Side-chain requirements for a nanobody against a GIY-YIG domain-containing protein

A binder at this site faced a mixed surface, on which exposed aromatic and aliphatic side chains lay among arginines across both strands and helices. The chemical problem was to cover the nonpolar parts while accommodating the neighbouring charges. The target was a GIY-YIG domain-containing protein from Candidatus Pacearchaeota, possibly a single domain of it, and the binder was a nanobody.

Target sequence: MAWGRKKSGSVYFLRSTRANGAKQTYTGSTTRSVSTRLGEHKKSIGTKKSWVGRGTGVRLIGSFPSKNPRKAEATIKMRRRERFGY

Starting nanobody: QVKLQQSGGGLVQPGGSLRLSCAASESPFFPLEDGWYRQAPGNQRELVATIDHGGSIYYADSVKGRFTISRDNAKNTVYLQMNNLEPGDTAVYYCNLRAVTRDYRLLAYWGQGTQVTVSS

Folding the sequences together gives this model.
Amino acid sequence: MAWGRKKSGSVYFLRSTRANGAKQTYTGSTTRSVSTRLGEHKKSIGTKKSWVGRGTGVRLIGSFPSKNPRKAEATIKMRRRERFGY
Amino acid sequence: QVKLQQSGGGLVQPGGSLRLSCAASESPFFPLEDGWYRQAPGNQRELVATIDHGGSIYYADSVKGRFTISRDNAKNTVYLQMNNLEPGDTAVYYCNLRAVTRDYRLLAYWGQGTQVTVSS
């Protein structure tokens, strides 16, 4: 039953303010609501436990649904070409 | 292939207004965010305003209350209404669209830039 476990969810994108003030895009995924996951990211600010947590602020910029959000996230991270506006 | 075509801009006196437009040639697989950036000579390009796919808006402090970003989804066009312009707003303005492609690339598309000059 759970062995073919493909959980629908979302891929989401945050604008993270880094410790040096730079803005960067974080890609993540969740099988829960994006708002729940965003709340966890916001609470992590300053903890130094995660890439987002090592920043100073974060905002959601978008999300889309996925039948396999972990795989979609991993693919996007591997293929990332975005630079922060430049 | 998404291409961004800018229009608007020009020379205006302090206190004047301009409206910039940025039309996308087609909608990408998943649009995330449109933005306006500006770059004055000798400076880094700076973020001016963004509007995400869900309609949430951000403004830089320097333009709050004077500039308004908006989007017409039917026309694939984003606008920047710039009011009460100051000489410090003089720059080349670029629109930007961040999107995910069908093959899961997170890309930024850029318009060609348009000059805004605020001078008496």
């Amino acid at each position: 039953m759970a062995w073919g476990r493909k959980k629908s969810g979302s891929v989401y994108f945050l604008r993270s303010t880094r410790a040096n003030g730079a803005k960067q895009t974080y890609t993540g995924s969740t099988t829960r609501s994006v708002s729940t996951r965003l709340g966890e990211h916001k609470k992590s600010i300053g903890t130094k436990k995660s890439w987002v947590g090592r920043g100073t602020g974060v905002r959601l910029i978008g999300s889309f649904p996925s039948k396999n959000p972990r795989k979609a996230e991993a693919t996007i991270k591997m293929r990332r070409r975005e630079r922060f506006g430049y | 292939q998404v291409k961004l075509q800018q229009s608007g801009g020009g020379l205006v006196q302090p206190g004047g207004s301009l409206r910039l437009s940025c039309a996308a040639s087609e909608s990408p697989f998943f649009p995330l965010e449109d933005g306006w950036y500006r770059q004055a000579p000798g400076n880094q390009r700076e973020l001016v305003a963004t509007i995400d796919h869900g309609g949430s808006i951000y403004y830089a402090d320097s333009v709050k209350g004077r500039f308004t970003i908006s989007r017409d989804n039917a026309k694939n066009t984003v606008y920047l209404q710039m009011n009460n312009l100051e000489p410090g707003d003089t720059a080349v303005y670029y629109c930007n669209l961040r999107a995910v492609t069908r093959d899961y690339r997170l890309l930024a598309y850029w318009g060609q830039g348009t000059q805004v000059t605020v001078s008496s």

Residues were numbered sequentially along each chain, without an antibody numbering scheme. All structures and outcomes were computed, and nothing was measured in a laboratory. Every edit was made in the binder, and each mutant was compared with the baseline, the best design up to that point.

1. F30L with L32P was expected to hurt greatly. In CDR1, Phe30 had rested against the target's Ser63 and Phe64, and Leu32 against its Phe13 and Gly62. The mutant could not be placed reliably, so any damage from losing the ring or constraining the backbone was conjecture.

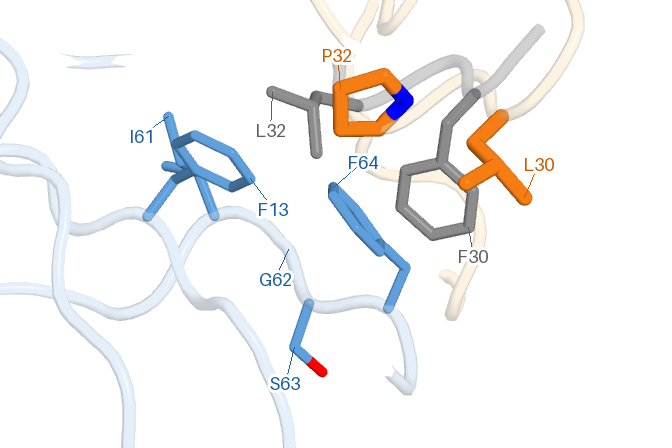
F30L and L32P, laid onto the earlier pose near target Phe13 and Ile61 to Phe64, with old side chains gray, new ones orange and target residues blue. Each close-up shows one of several predicted models, with close polar atoms joined by dashes; only those that persist from model to model count as bonds in the text.

2. F30L with E33A also came out far behind in the prediction. Besides removing the same ring, it deleted the carboxylate that had formed salt bridges with the target's Arg15 and Arg59. The binding position was again uncertain, and neither edit could be blamed alone.

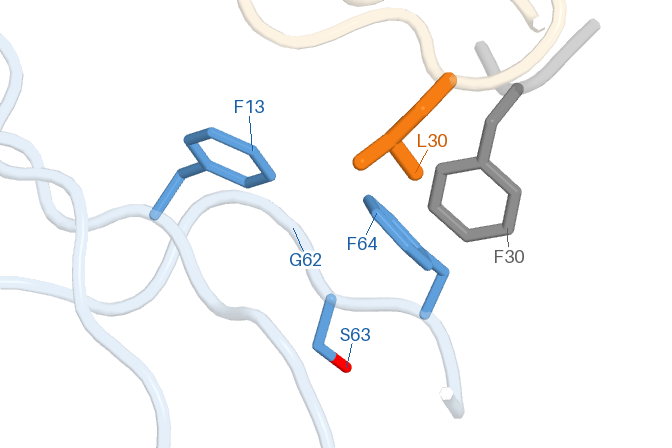
F30L near target Phe13, Gly62, Ser63 and Phe64.

3. D52S with R105E was expected to give a stronger binder and became the baseline. Ser52 kept the contact that Asp52 had made with target Ile61. In CDR3, Arg105 had lain against the like-charged target Arg79, whereas Glu105 retained that contact and paired with target Arg83. Relief of repulsion was a plausible, though unisolated, cause.

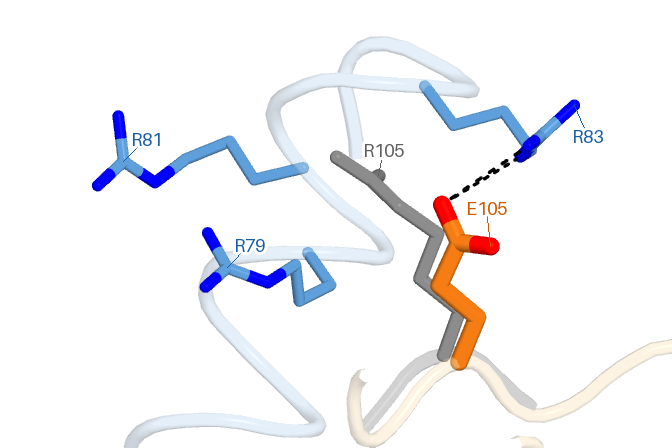
R105E near target Arg79, Arg81 and Arg83.

4. E105L came out ahead in the prediction and was carried forward. Leucine gave up the salt bridge and instead lay against both Arg79 and Arg83 of the target, while the binder's Leu107 left Arg83. The aliphatic stems of these arginines apparently offered more as a nonpolar surface than their tips did as charges.

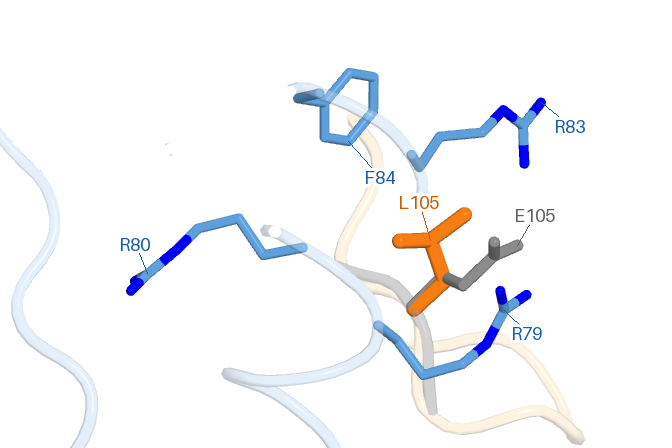
E105L near target Arg79, Arg80, Arg83 and Phe84.

5. Together, F30P, E33G and T50I were expected to give a much weaker binder. They removed the ring beside target Phe64, along with Glu33's salt bridge and Thr50's hydrogen bond to target Arg59. No dependable arrangement emerged from which to read new contacts.

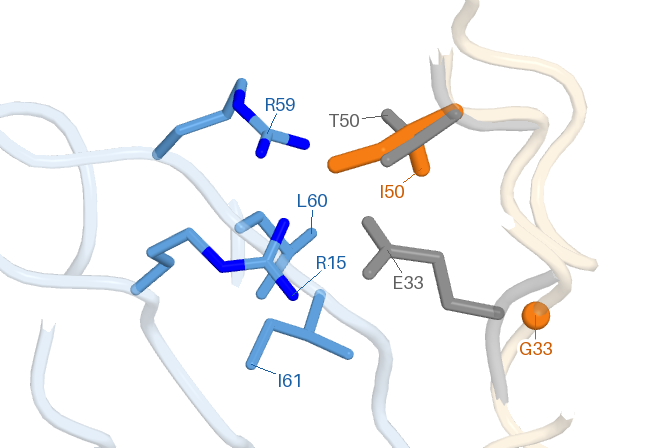
E33G and T50I, laid onto the earlier pose near target Arg15, Arg59, Leu60 and Ile61.

6. The combination of S52I, R98K and L105S was expected to hurt. Ile52 made fuller contact with target Ile61, and Lys98 preserved the positive charge near target Arg15. Ser105, however, only grazed target Arg79, so lost coverage of the arginine stems was a likely cost.

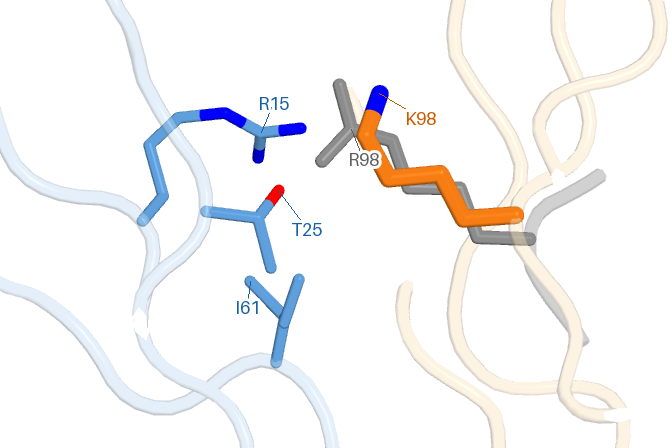
R98K near target Arg15, Thr25 and Ile61.

7. With L32Y, L105I and L106Y, the mutant fell far behind in the prediction. Leu32 and Leu106 had both touched target Phe13, and two tyrosines might have crowded it, while isoleucine changed the branching beside target Arg79 and Arg83. The modelled complex was too uncertain to confirm either explanation.

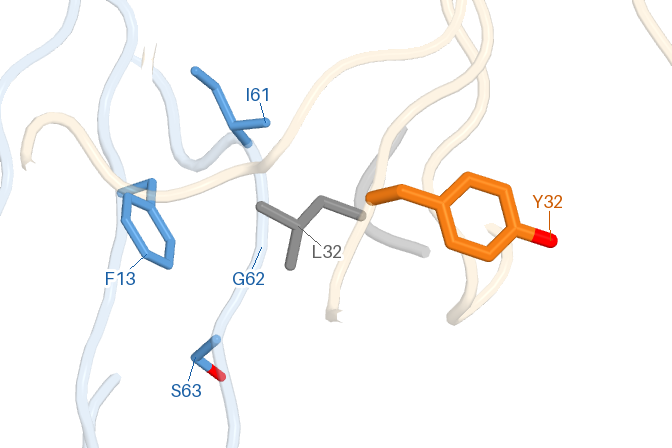
L32Y, laid onto the earlier pose near target Phe13, Ile61, Gly62 and Ser63.

8. A much weaker binder was expected from V100M with Y104T. Tyr104 had spanned the target's helical Ala72, Thr75 and Ile76, but threonine reached only Thr75. Met100 touched target Phe64 and Ile76, abandoning valine's contact with Phe13. Either loss of nonpolar coverage could have mattered.

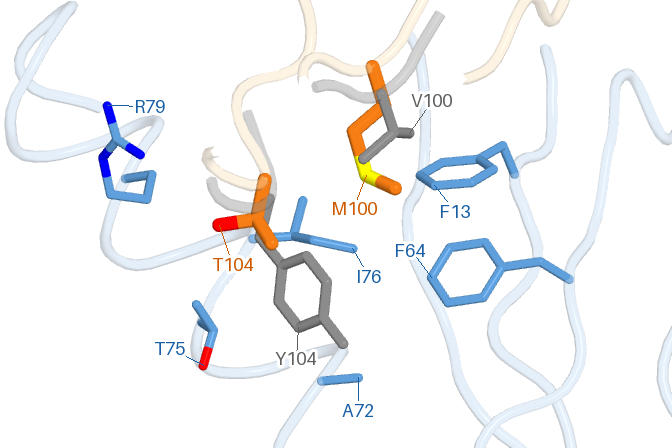
Y104T and V100M near target Phe13, Phe64, Ala72, Thr75, Ile76 and Arg79.

9. L32N alone was expected to hurt severely. Asparagine kept leucine's contacts with target Phe13 and Gly62 and even added a hydrogen bond to the backbone of target Ser63. That bond presumably failed to repay the cost of stripping water from an amide beside an aromatic ring.

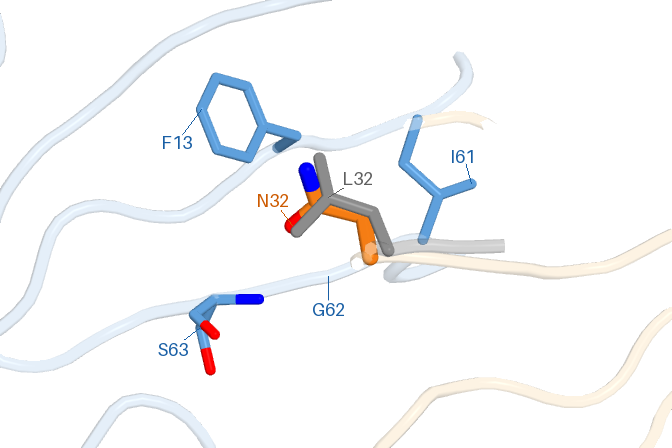
L32N near target Phe13, Ile61, Gly62 and Ser63.

10. H53S with Y58Q came out ahead in the prediction and replaced the baseline. In CDR2, neither histidine nor serine at 53 touched the target consistently, and both residues at 58 only brushed target Arg59. Elsewhere, Leu106 reached target Thr25 and Arg98 approached the like-charged Arg59. These contacts did not readily explain the gain.

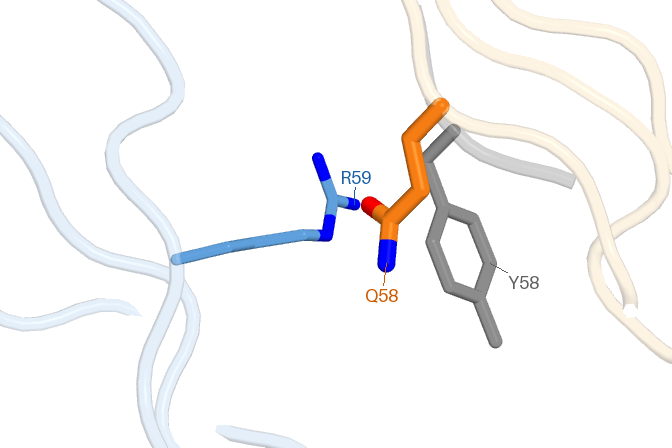
Y58Q near target Arg59.

11. F30Y, E33R and Y104R were jointly expected to weaken binding greatly. Tyr30 stayed against target Phe64, but Arg33 exchanged the salt bridge with target Arg59 for hydrogen bonds to the backbone of Leu60 and Ile61. Arg104 lost the target's Ala72 and Ile76 and met its Arg79. Adding positive charge to an arginine-rich site was probably unfavorable.

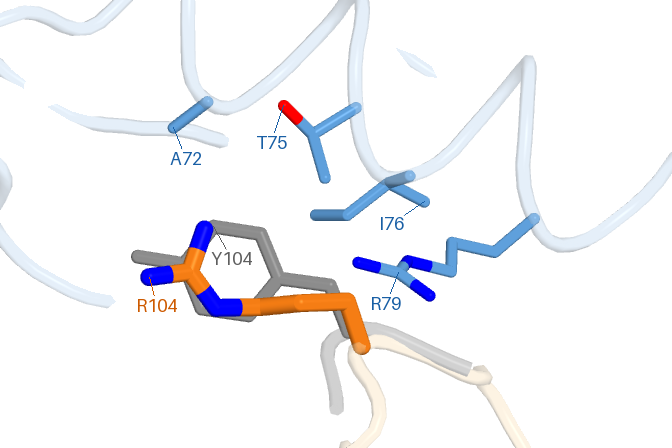
Y104R near target Ala72, Thr75, Ile76 and Arg79.

12. R98E with L107E came out behind in the prediction. Glu98 replaced repulsion with a salt bridge to target Arg15 and a hydrogen bond to target Thr25. Glu107 paired with target Arg83 but surrendered leucine's contact with target Phe84. That nonpolar loss may have outweighed the new ion pairs.

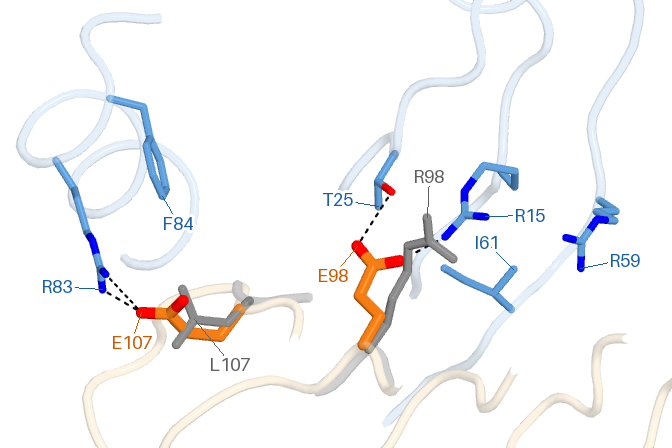
R98E and L107E near target Arg15, Thr25, Arg59, Ile61, Arg83 and Phe84.

13. L32V, G54T and R98E were together expected to help, and this mutant became the baseline. Val32 kept target Phe13 and traded Gly62 for Ile61, while Thr54 reached target Leu60 and Ile61, where glycine had made no lasting contact. Glu98 again engaged target Arg15 and Thr25, and the binder's Phe29 and Phe30 gained strand contacts. The contrast with mutant 12 cast suspicion on L107E, without proving that R98E itself helped.

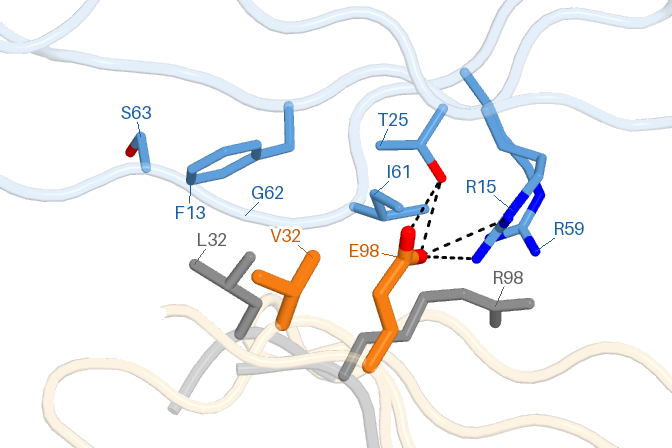
R98E and L32V near target Phe13, Arg15, Thr25, Arg59 and Ile61 to Ser63.

14. V32I with L106H came out about level in the prediction and was not retained. Isoleucine matched valine's contacts with target Phe13 and Ile61. His106 left Phe13 for target Thr25 and Arg80, hydrogen bonding with the latter, which perhaps compensated for the loss.

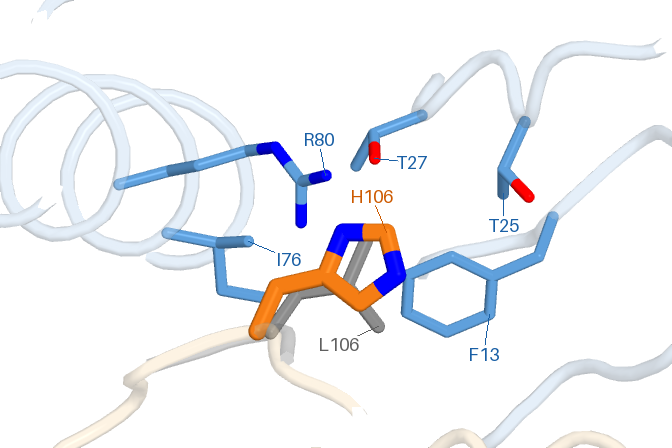
L106H near target Phe13, Thr25, Thr27, Ile76 and Arg80.

15. The pair E33W and L106F was expected to produce a far weaker binder. Trp33 touched target Ile61 but could not replace the salt bridges to Arg15 and Arg59, the likeliest loss. Phe106 kept target Phe13 and added Thr25, from which the binder's Glu98 withdrew.

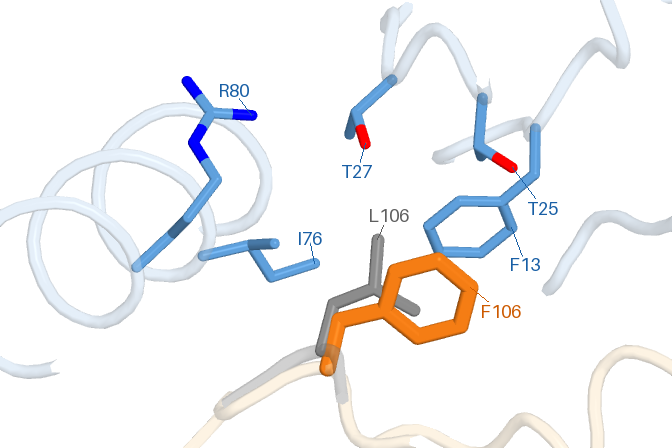
L106F near target Phe13, Thr25, Thr27, Ile76 and Arg80.

16. E98V with L106Q was expected to hurt badly. Val98 made no persistent contact, forfeiting glutamate's bonds to target Arg15 and Thr25. Gln106 only skimmed target Phe13 and its surroundings, and the binder's Leu107 lost target Phe84. Polar and nonpolar anchors thus seemed to loosen together.

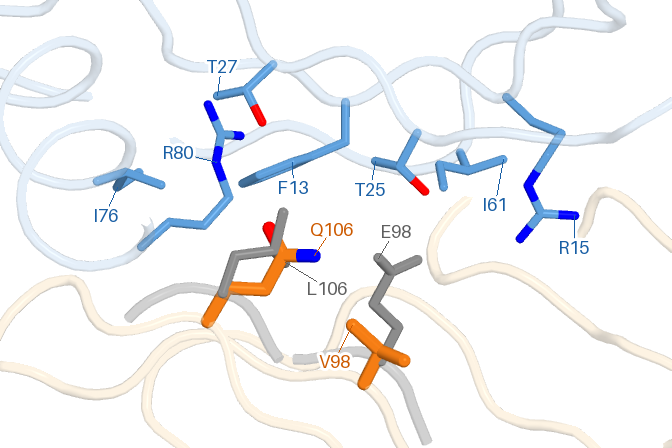
L106Q and E98V near target Phe13, Arg15, Thr25, Thr27, Ile61, Ile76 and Arg80.

17. The single edit S53F came out far behind in the prediction. In this baseline, Ser53 had formed hydrogen bonds with the backbone of target Ile61, a residue that phenylalanine scarcely reached. The binder's Phe29, Phe30 and Thr54 each lost a strand contact, suggesting that the bulky ring displaced both loops.

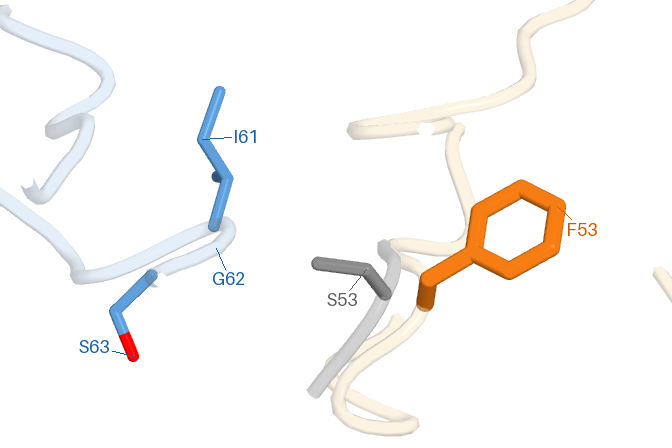
S53F near target Ile61, Gly62 and Ser63.

The best design overall was mutant 13, carrying L32V, D52S, H53S, G54T, Y58Q, R98E and R105L. It was expected to be a far stronger binder than the starting nanobody, and its interface was predicted with confidence.

Final nanobody: QVKLQQSGGGLVQPGGSLRLSCAASESPFFPVEDGWYRQAPGNQRELVATISSTGSIQYADSVKGRFTISRDNAKNTVYLQMNNLEPGDTAVYYCNLEAVTRDYLLLAYWGQGTQVTVSS

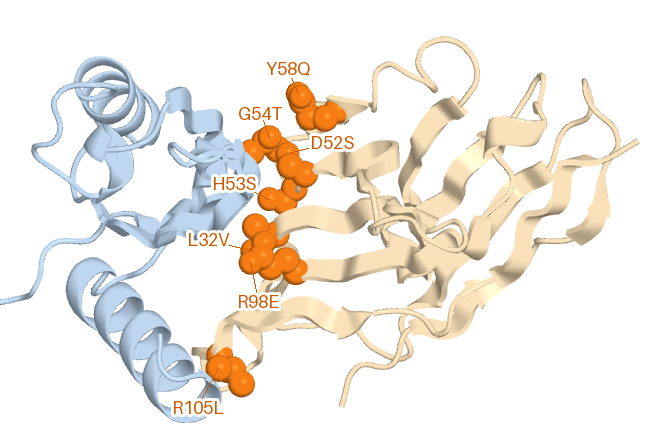
The final complex, with the target pale blue, the binder pale orange and side chains differing from the start as orange spheres.

The predictions favored nonpolar coverage of the target's Phe13 and Phe64, supplied by the binder's Phe29, Phe30, Val32, Val100 and Leu106. Position 32 suited an aliphatic side chain, whereas position 106 also appeared to tolerate histidine. Along the helices, they favored Tyr104 over target Ala72, Thr75 and Ile76, Leu105 across the stems of Arg79 and Arg83, and Leu107 against Phe84. Carboxylates were favored at binder positions 33 and 98, facing target Arg15 and Arg59, as was a small hydrogen-bonding serine at 53 beside the backbone of target Ile61, with Thr54 alongside.

The clearest things to avoid in the predictions were a polar amide at 32 and a bulky ring at 53. Evidence from combined edits also argued against removing either carboxylate, replacing Phe30 or Tyr104, and adding positive charge. An extra salt bridge was not expected to help where it displaced a well-fitted leucine.